The surface this antibody Fv covered was a stretch of beta strands and adjoining loops, with exposed phenylalanines, a proline and aliphatic side chains lying among polar and charged ones. It belonged to an S1 motif domain-containing protein from Actinomycetes.

Target sequence: MAALPVGAPIAGEVIGRQPFGVFIRIDGAPDAVGLAEVTTMPREGELPPMGARITGTVVSHAEHNHQVRVRLANRRP

Starting antibody: VH: QVQLQESGPGLVKPSQTLSLTCSFSGFSLSTPGNFVGWIRQPSGKGLEWLAHIDWNDDKSYNPSLKSRLTISKDTSKNQVSLKITSVTAADTAVYFCARQLSETGSFVSWGQGTLVTVSS VL: DIQMTQSTSSLSASVGDRVTITCRASQSIGTTLNWYQQKPGKAVKLLIYWASSLESGVPSRFSGSGSGTDYTLTISSLQQEDFATYFCQQIFLSPTTFGQGTKLEIK

Predicted complex (target, then binder):
């Protein structure tokens, strides 16, 4: 799996959706599970819809290999 | 040390409103990333998520029950409450509250549960 | 809603056995699956999150695996305290849903 260091830019697609955040399929990192937590999003507006294309940055890893936390770059579709 | 404790009426008559309270310690709902949720288990059956509330007072409900559910919190008392209106025998269950973290989506700490029986 | 199916409702085993409990999702859930242990009169305990990550304080004899729709919880050498009911949970889509449970009993 390619490295996703903290601060790295990412792009991807929303593939799962929960009140606590959205799960992201990250371009170029098929083995990673991305989570954009609600804590890292603007307080206003709705969570991105299923299938939305997003961009953002890596903020942390919850486990050493597959669990990536991301911050979304913007809310505009 | 995180602890959660459910309290409820024990017995409720059909058509009445069921009120439950979760009292907790060891964390605060004012801290971003914390949710408190309600999960129930009818006798001999699986677990069913009902609702949760977060630190921003944002609420989410199971769509199958949404019209009958109200979740609220009292930040000064470290309490979360759930009301279920128009109860029937199908609402007889053990009711749990649990702390959920946005970081993992997991229910990391649970209360021991409180039994509510709906009966005439 | 995503249905979670644990095809075995009850399993009998002996102390020292290797035990495998299965869970199937009605659609792919991208490894976003948790395992819980439930004992009568006690708080439910999180064991495994995101299919394979061991929760802090959980004994290493517990492990999880799977992807897509098929997931397993494994206990490598069953201990007396492991007799309980085990539930899987998907956290991929709201509402979060649980399997029916697998009760692990003494043979």
């Amino acid at each position: 799996m390619a490295a996703l260091p903290v601060g790295a830019p990412i792009a991807g697609e929303v593939i799962g959706r929960q009140p606590f955040g959205v799960f992201i399929r990250i371009d170029g990192a098929p083995d990673a599970v991305g989570l954009a937590e609600v804590t890292t999003m603007p307080r206003e507006g709705e969570l991105p819809p299923m299938g939305a294309r997003i961009t953002g940055t890596v903020v942390s890893h919850a486990e050493h290999n597959h669990q990536v936390r991301v911050r979304l770059a913007n809310r505009r579709p | 040390q995180v602890q959660l404790q459910e309290s409820g009426p024990g017995l409720v008559k059909p058509s009445q409103t069921l009120s439950l309270t979760c009292s907790f310690s060891g964390f605060s709902l004012s801290t971003p990333g914390n949710f408190v949720g309600w999960i129930r288990q009818p006798s001999g059956k699986g677990l069913e998520w009902l609702a949760h509330i977060d630190w921003n007072d944002d609420k989410s409900y199971n769509p199958s029950l949404k019209s009958r559910l109200t979740i609220s919190k009292d930040t000064s008392k470290n309490q979360v409450s759930l009301k279920i209106t128009s109860v029937t025998a199908a609402d007889t269950a053990v009711y749990f509250c649990a702390r959920q973290l946005s970081e993992t989506g997991s229910f990391v700490s649970w209360g021991q549960g409180t039994l509510v029986t709906v009966s005439s | 809603d995503i249905q979670m199916t644990q095809s075995t409702s009850s399993l009998s085993a002996s102390v020292g056995d290797r035990v495998t409990i299965t869970c199937r999702a009605s659609q792919s859930i991208g490894t976003t699956l948790n395992w819980y242990q439930q004992k009568p009169g006690k708080a439910v305990k999180l064991l495994i999150y995101w299919a394979s990550s061991l929760e802090s304080g959980v004994p290493s004899r517990f492990s999880g695996s799977g992807s897509g729709t098929d997931y397993t919880l494994t206990i490598s050498s069953l201990q007396q305290e492991d007799f309980a009911t085990y539930f899987c949970q998907q956290i991929f889509l709201s509402p979060t849903t649980f399997g029916q449970g697998t009760k692990l009993e003494i043979k």

Residues are numbered sequentially along each chain, not by an antibody scheme. All structures and binding effects here were computed, not measured.

The first mutant combined serine in place of heavy-chain Gly105 with valine in place of light-chain Ile91, and was predicted to bind worse than the starting design. Serine pressed against the target's Phe20, which glycine had only grazed. The shorter valine kept a backbone hydrogen bond to target Gln18 but lost Phe20 and Phe23, while heavy-chain Glu103 lost its bond to target Arg69. Either swap could have been responsible.

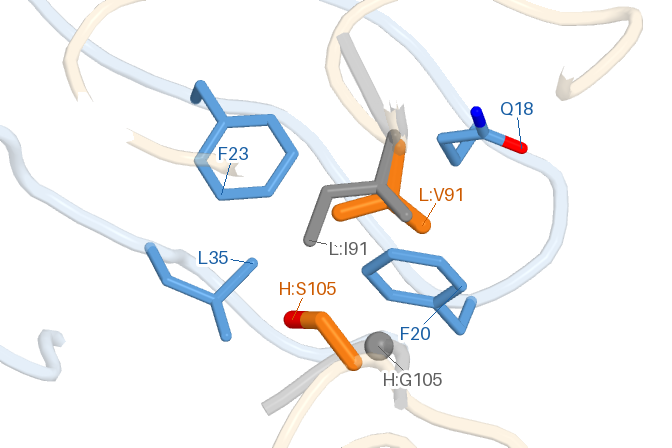
Serine in place of heavy-chain Gly105 and valine in place of light-chain Ile91, with old side chains gray, new ones orange, and target Gln18, Phe20 and Phe23 blue. The close-ups each come from a single predicted structure, whose polar contacts are dashed; the text goes by what most predictions agree on, which may be fewer bonds.

With serine in place of light-chain Leu93, engagement with the target was expected to be impaired. The backbone bond to target Gln18 survived, but leucine's contacts with Gly16 and Met50 went. A small polar group seemed a poor substitute for an aliphatic one here.

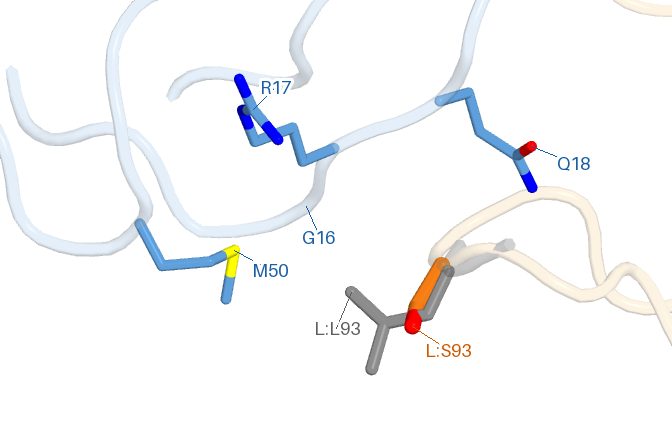
Serine in place of light-chain Leu93, near target Gly16, Gln18 and Met50.

The mutant with leucine in place of heavy-chain Ser102 performed far worse in the predictions than the starting design. Serine had hydrogen-bonded to target Glu37, which a leucine side chain cannot do. The mutant could not be placed reliably on the target, so blaming that bond remains an inference.

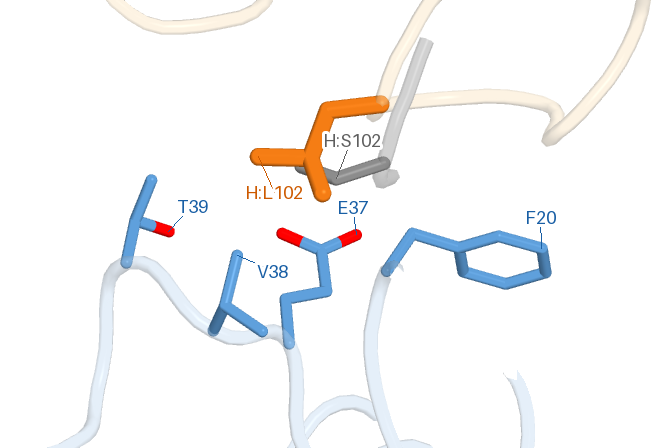
Leucine in place of heavy-chain Ser102, near target Phe20 and Glu37.

For tryptophan in place of heavy-chain Asn56, the short version was no predicted change. Asparagine had just brushed target Arg43, whereas tryptophan lay against it and made a backbone hydrogen bond. Salt bridges also formed from heavy-chain Asp58 to Arg43 and from heavy-chain Glu103 to target Arg69. The extra contacts brought no evident benefit, and the swap was dropped.

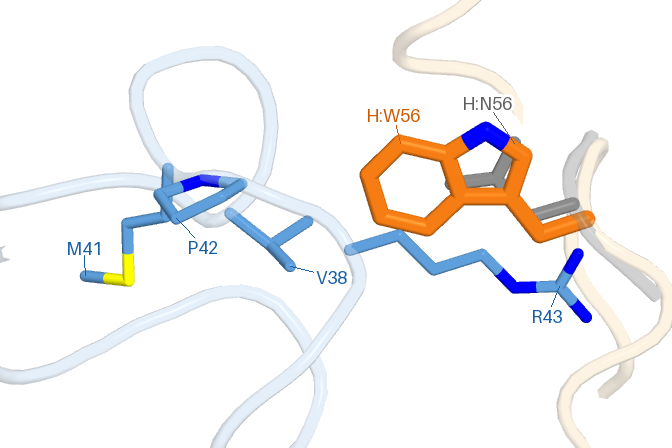
Tryptophan in place of heavy-chain Asn56, near target Pro42 and Arg43.

With leucine in place of heavy-chain Gln100, the modelled antibody gripped the target better. Glutamine had hardly reached target Phe20, but leucine settled against the ring, even as light-chain Ile91 lost touch with it. A nonpolar partner probably suited this aromatic surface better than an amide. This became the best design so far.

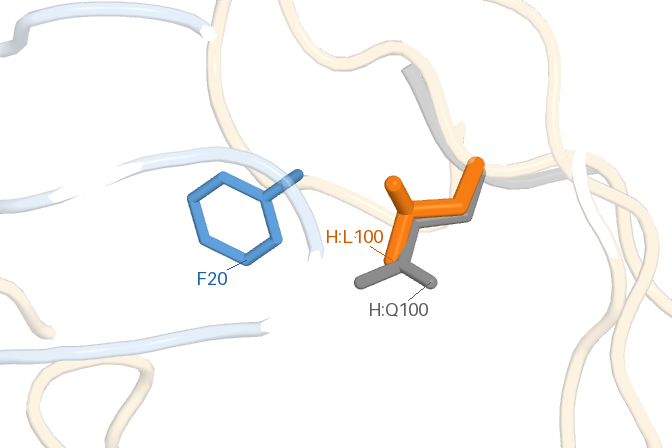
Leucine in place of heavy-chain Gln100, beside target Phe20.

Carrying glutamine in place of heavy-chain Asn56, the antibody was predicted to be no different a binder from the best design so far. Asparagine by now rested against target Arg43. Glutamine added a backbone hydrogen bond to it, and heavy-chain Asp58 added a salt bridge. As with tryptophan, these seemed to count for little, and asparagine stayed.

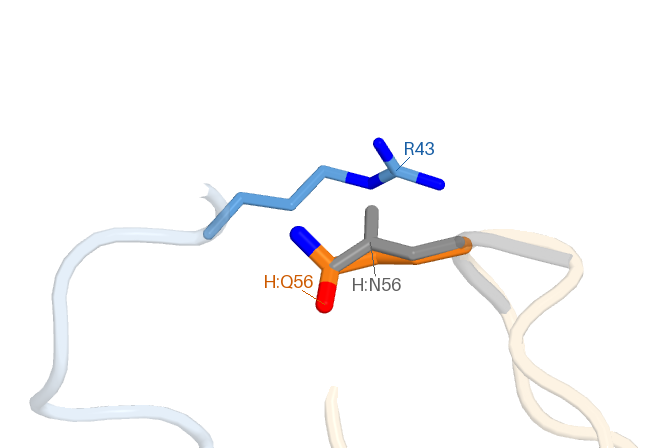
Glutamine in place of heavy-chain Asn56, beside target Arg43.

Methionine in place of heavy-chain Gly105 made predicted binding worse. Where glycine had skimmed target Phe20, methionine spread across Phe20, Gly21, Phe23 and Leu35. Meanwhile, light-chain Ser53 switched its hydrogen bond from target Gln67 to His64. A side chain here may have disturbed the antibody's seating, or a loop shape that glycine allowed, which would also fit the earlier serine mutant.

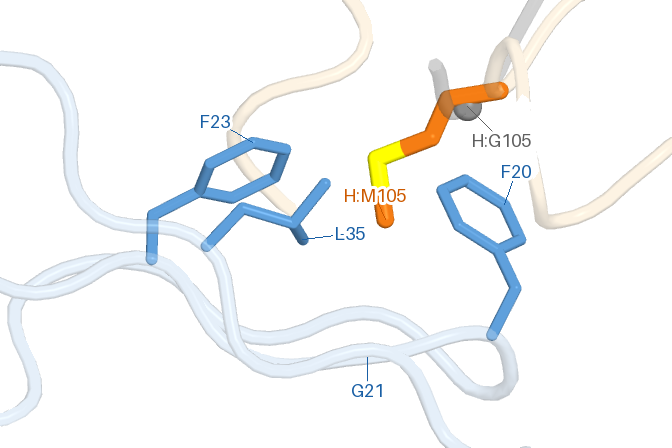
Methionine in place of heavy-chain Gly105, near target Phe20, Gly21, Phe23 and Leu35.

When the antibody took on tyrosine in place of light-chain Leu93, its computed engagement weakened. Tyrosine preserved the contacts leucine now made with target Arg17 and Met50, along with the backbone bond to Gln18, but lost Gly16. Its broad ring perhaps fitted less well than a branched aliphatic group.

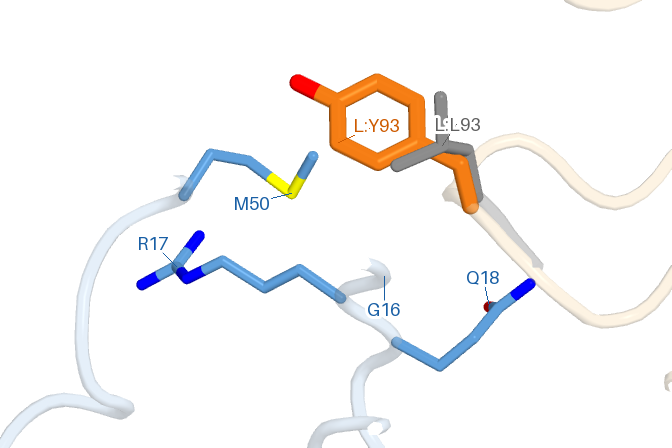
Tyrosine in place of light-chain Leu93, near target Gly16, Arg17 and Met50.

A light-chain mutant with tyrosine in place of Phe92 and glutamine in place of Leu93 was predicted to perform worse than the best design so far. Tyrosine kept phenylalanine's contacts and added a hydrogen bond to the backbone of target Ile15. Glutamine held the backbone bond to target Gln18 but gave up Gly16, Arg17 and Met50. That echoed serine at this position, although the paired swaps could not be judged separately.

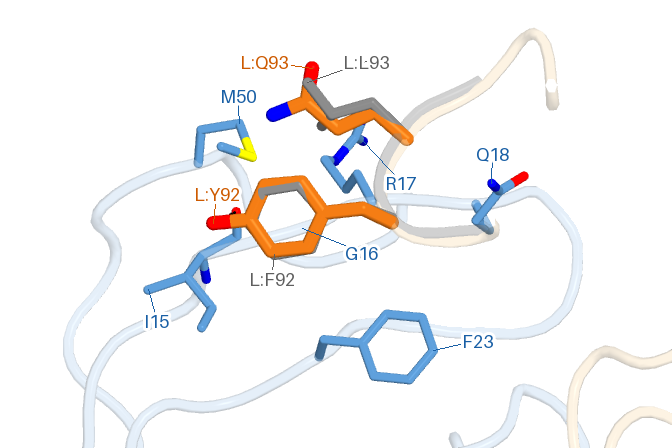
Tyrosine in place of light-chain Phe92 and glutamine in place of Leu93, near target Ile15, Gly16, Arg17 and Met50.

The prediction for histidine in place of light-chain Gly30 was, in short, better binding. Glycine had made no lasting contact, while the histidine ring leaned on target Ile15. Light-chain Ile91 also regained target Phe20, and light-chain Phe92 reached target Phe23. Covering more hydrophobic surface plausibly explained the gain, and the swap joined heavy-chain Leu100 in the best design so far.

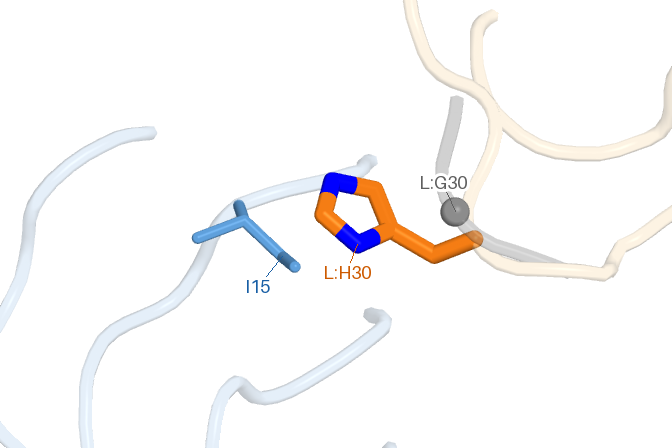
Histidine in place of light-chain Gly30, beside target Ile15.

With leucine in place of heavy-chain Phe35, the modelled grip was far worse. Phenylalanine had nestled against target Pro19, Phe20 and Val38, and leucine held none of them steadily. Heavy-chain Leu100 and light-chain Ile91 lost Phe20 too. Hydrophobicity alone was apparently not enough, and the ring's reach and flat face may have supported the whole cluster.

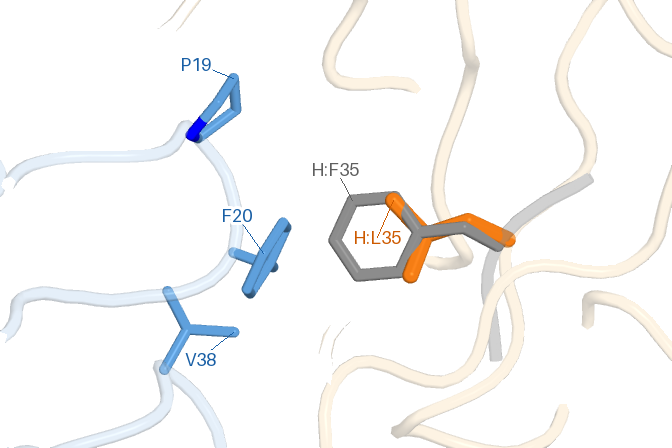
Leucine in place of heavy-chain Phe35, near target Pro19, Phe20 and Val38.

Carrying isoleucine in place of both light-chain Phe92 and Leu93, the antibody was predicted to be a stronger binder than the best design so far. Ile92 retained target Ile15, Gly16 and Phe23, plus the backbone pairing with Arg17, so those contacts needed no aromatic ring. Ile93 kept the backbone bond to target Gln18 but shed Gly16 and Met50, and light-chain Ser53 gained a hydrogen bond to target Glu63. The contacts did not clearly explain the improvement, though they suggested that touching Met50 was dispensable. Both swaps were carried forward, with neither credited alone.

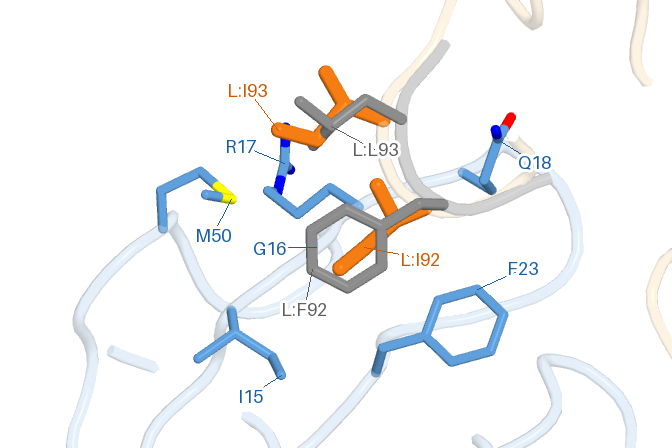
Isoleucine in place of light-chain Phe92 and Leu93, near target Ile15, Gly16, Phe23 and Met50.

Tyrosine in place of heavy-chain Thr104 made no real difference to predicted binding. Both residues only grazed target Arg69, so the larger ring apparently found little to hold. Threonine stayed.

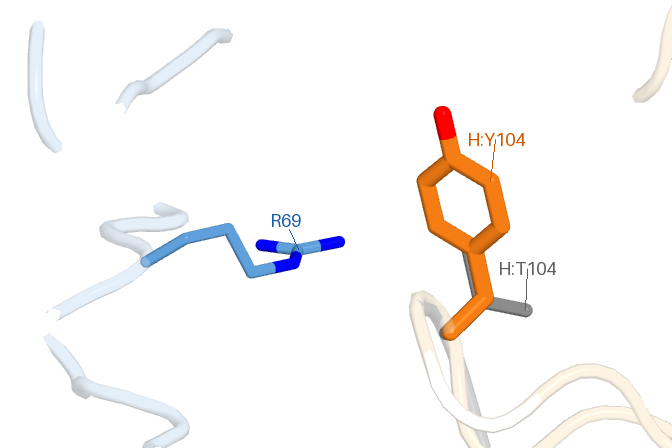
Tyrosine in place of heavy-chain Thr104, near target Arg69.

With glutamine in place of light-chain Tyr49, engagement was expected to be preserved. This framework position made only glancing contact with target Gln67 in either form. Hydrogen bonds from light-chain Ser53 to target Glu63 and from light-chain Ile93 to target Gln18 disappeared at no apparent cost. The swap was not kept.

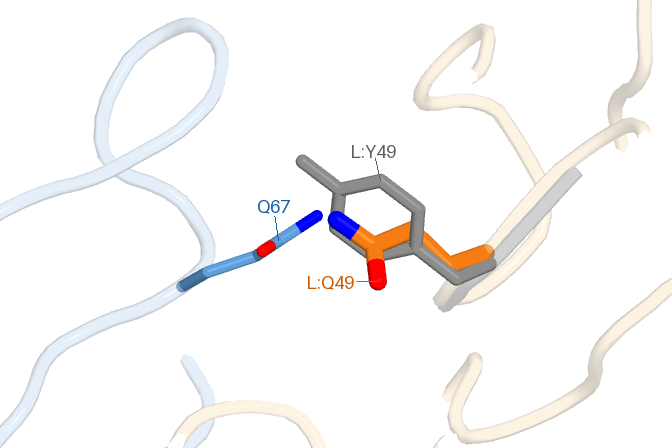
Glutamine in place of light-chain Tyr49, near target Gln67.

The mutant with serine in place of heavy-chain Pro32 and glycine in place of light-chain Thr32 fared far worse in the predictions than the best design so far. Serine, like proline, scarcely met target Thr39. Glycine lost threonine's contact with target Phe23, and light-chain Ile92 slipped off target Ile15. Lost packing was a plausible cause, but both swaps could also have loosened their loops, and neither was tested alone.

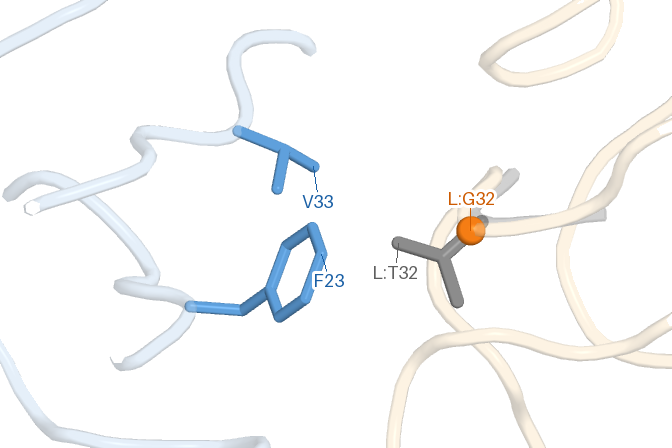
Glycine in place of light-chain Thr32, near target Phe23 and Val33.

For lysine in place of light-chain Trp50 together with histidine in place of light-chain Ser53, the forecast was weaker binding. Tryptophan had spanned target Phe23, Val33, Leu35, Gln67 and Arg69, of which lysine kept only Gln67. Histidine traded serine's hydrogen bonds to target Glu63 and Gln67 for faint contacts around Glu63. A slender, charged side chain probably covered tryptophan's partly hydrophobic patch poorly, though either swap may have contributed.

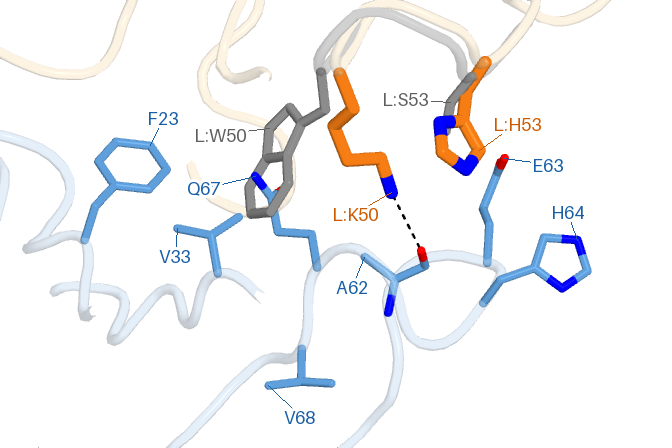
Lysine in place of light-chain Trp50 and histidine in place of Ser53, near target Phe23, Val33, Glu63 and Gln67.

The best design overall had leucine in place of heavy-chain Gln100, histidine in place of light-chain Gly30, and isoleucine in place of light-chain Phe92 and Leu93. It was predicted to bind far better than the starting antibody, with a confidently modelled interface.

Final antibody: VH: QVQLQESGPGLVKPSQTLSLTCSFSGFSLSTPGNFVGWIRQPSGKGLEWLAHIDWNDDKSYNPSLKSRLTISKDTSKNQVSLKITSVTAADTAVYFCARLLSETGSFVSWGQGTLVTVSS VL: DIQMTQSTSSLSASVGDRVTITCRASQSIHTTLNWYQQKPGKAVKLLIYWASSLESGVPSRFSGSGSGTDYTLTISSLQQEDFATYFCQQIIISPTTFGQGTKLEIK

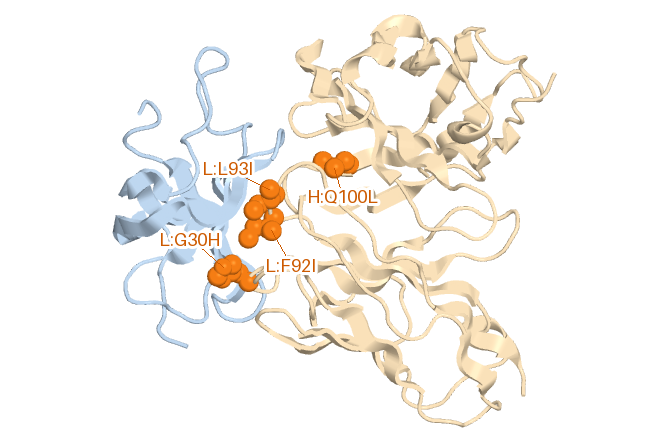
The whole final complex, with the target pale blue, the antibody pale orange and the changed side chains as orange spheres.

On this target, the predictions favored well-fitted cover for Ile15, Pro19, Phe20 and Phe23. The heavy chain supplied it with an aromatic ring at 35 and leucine at 100. The light chain used histidine at 30, threonine at 32, a broad tryptophan at 50 and branched aliphatic residues at 91 to 93, although several of these were tested only in pairs. Around that core, the favored design kept backbone hydrogen bonds to target Arg17 and Gln18, and small hydrogen-bonding serines at heavy-chain 102 and light-chain 53, facing target Glu37 and Gln67 respectively.

The predictions argued against leucine at heavy-chain 35 or 102, bulk at heavy-chain 105, and serine or tyrosine at light-chain 93. Extra contacts with target Arg43 earned nothing, and even additions to the hydrophobic patch were favored only at some positions.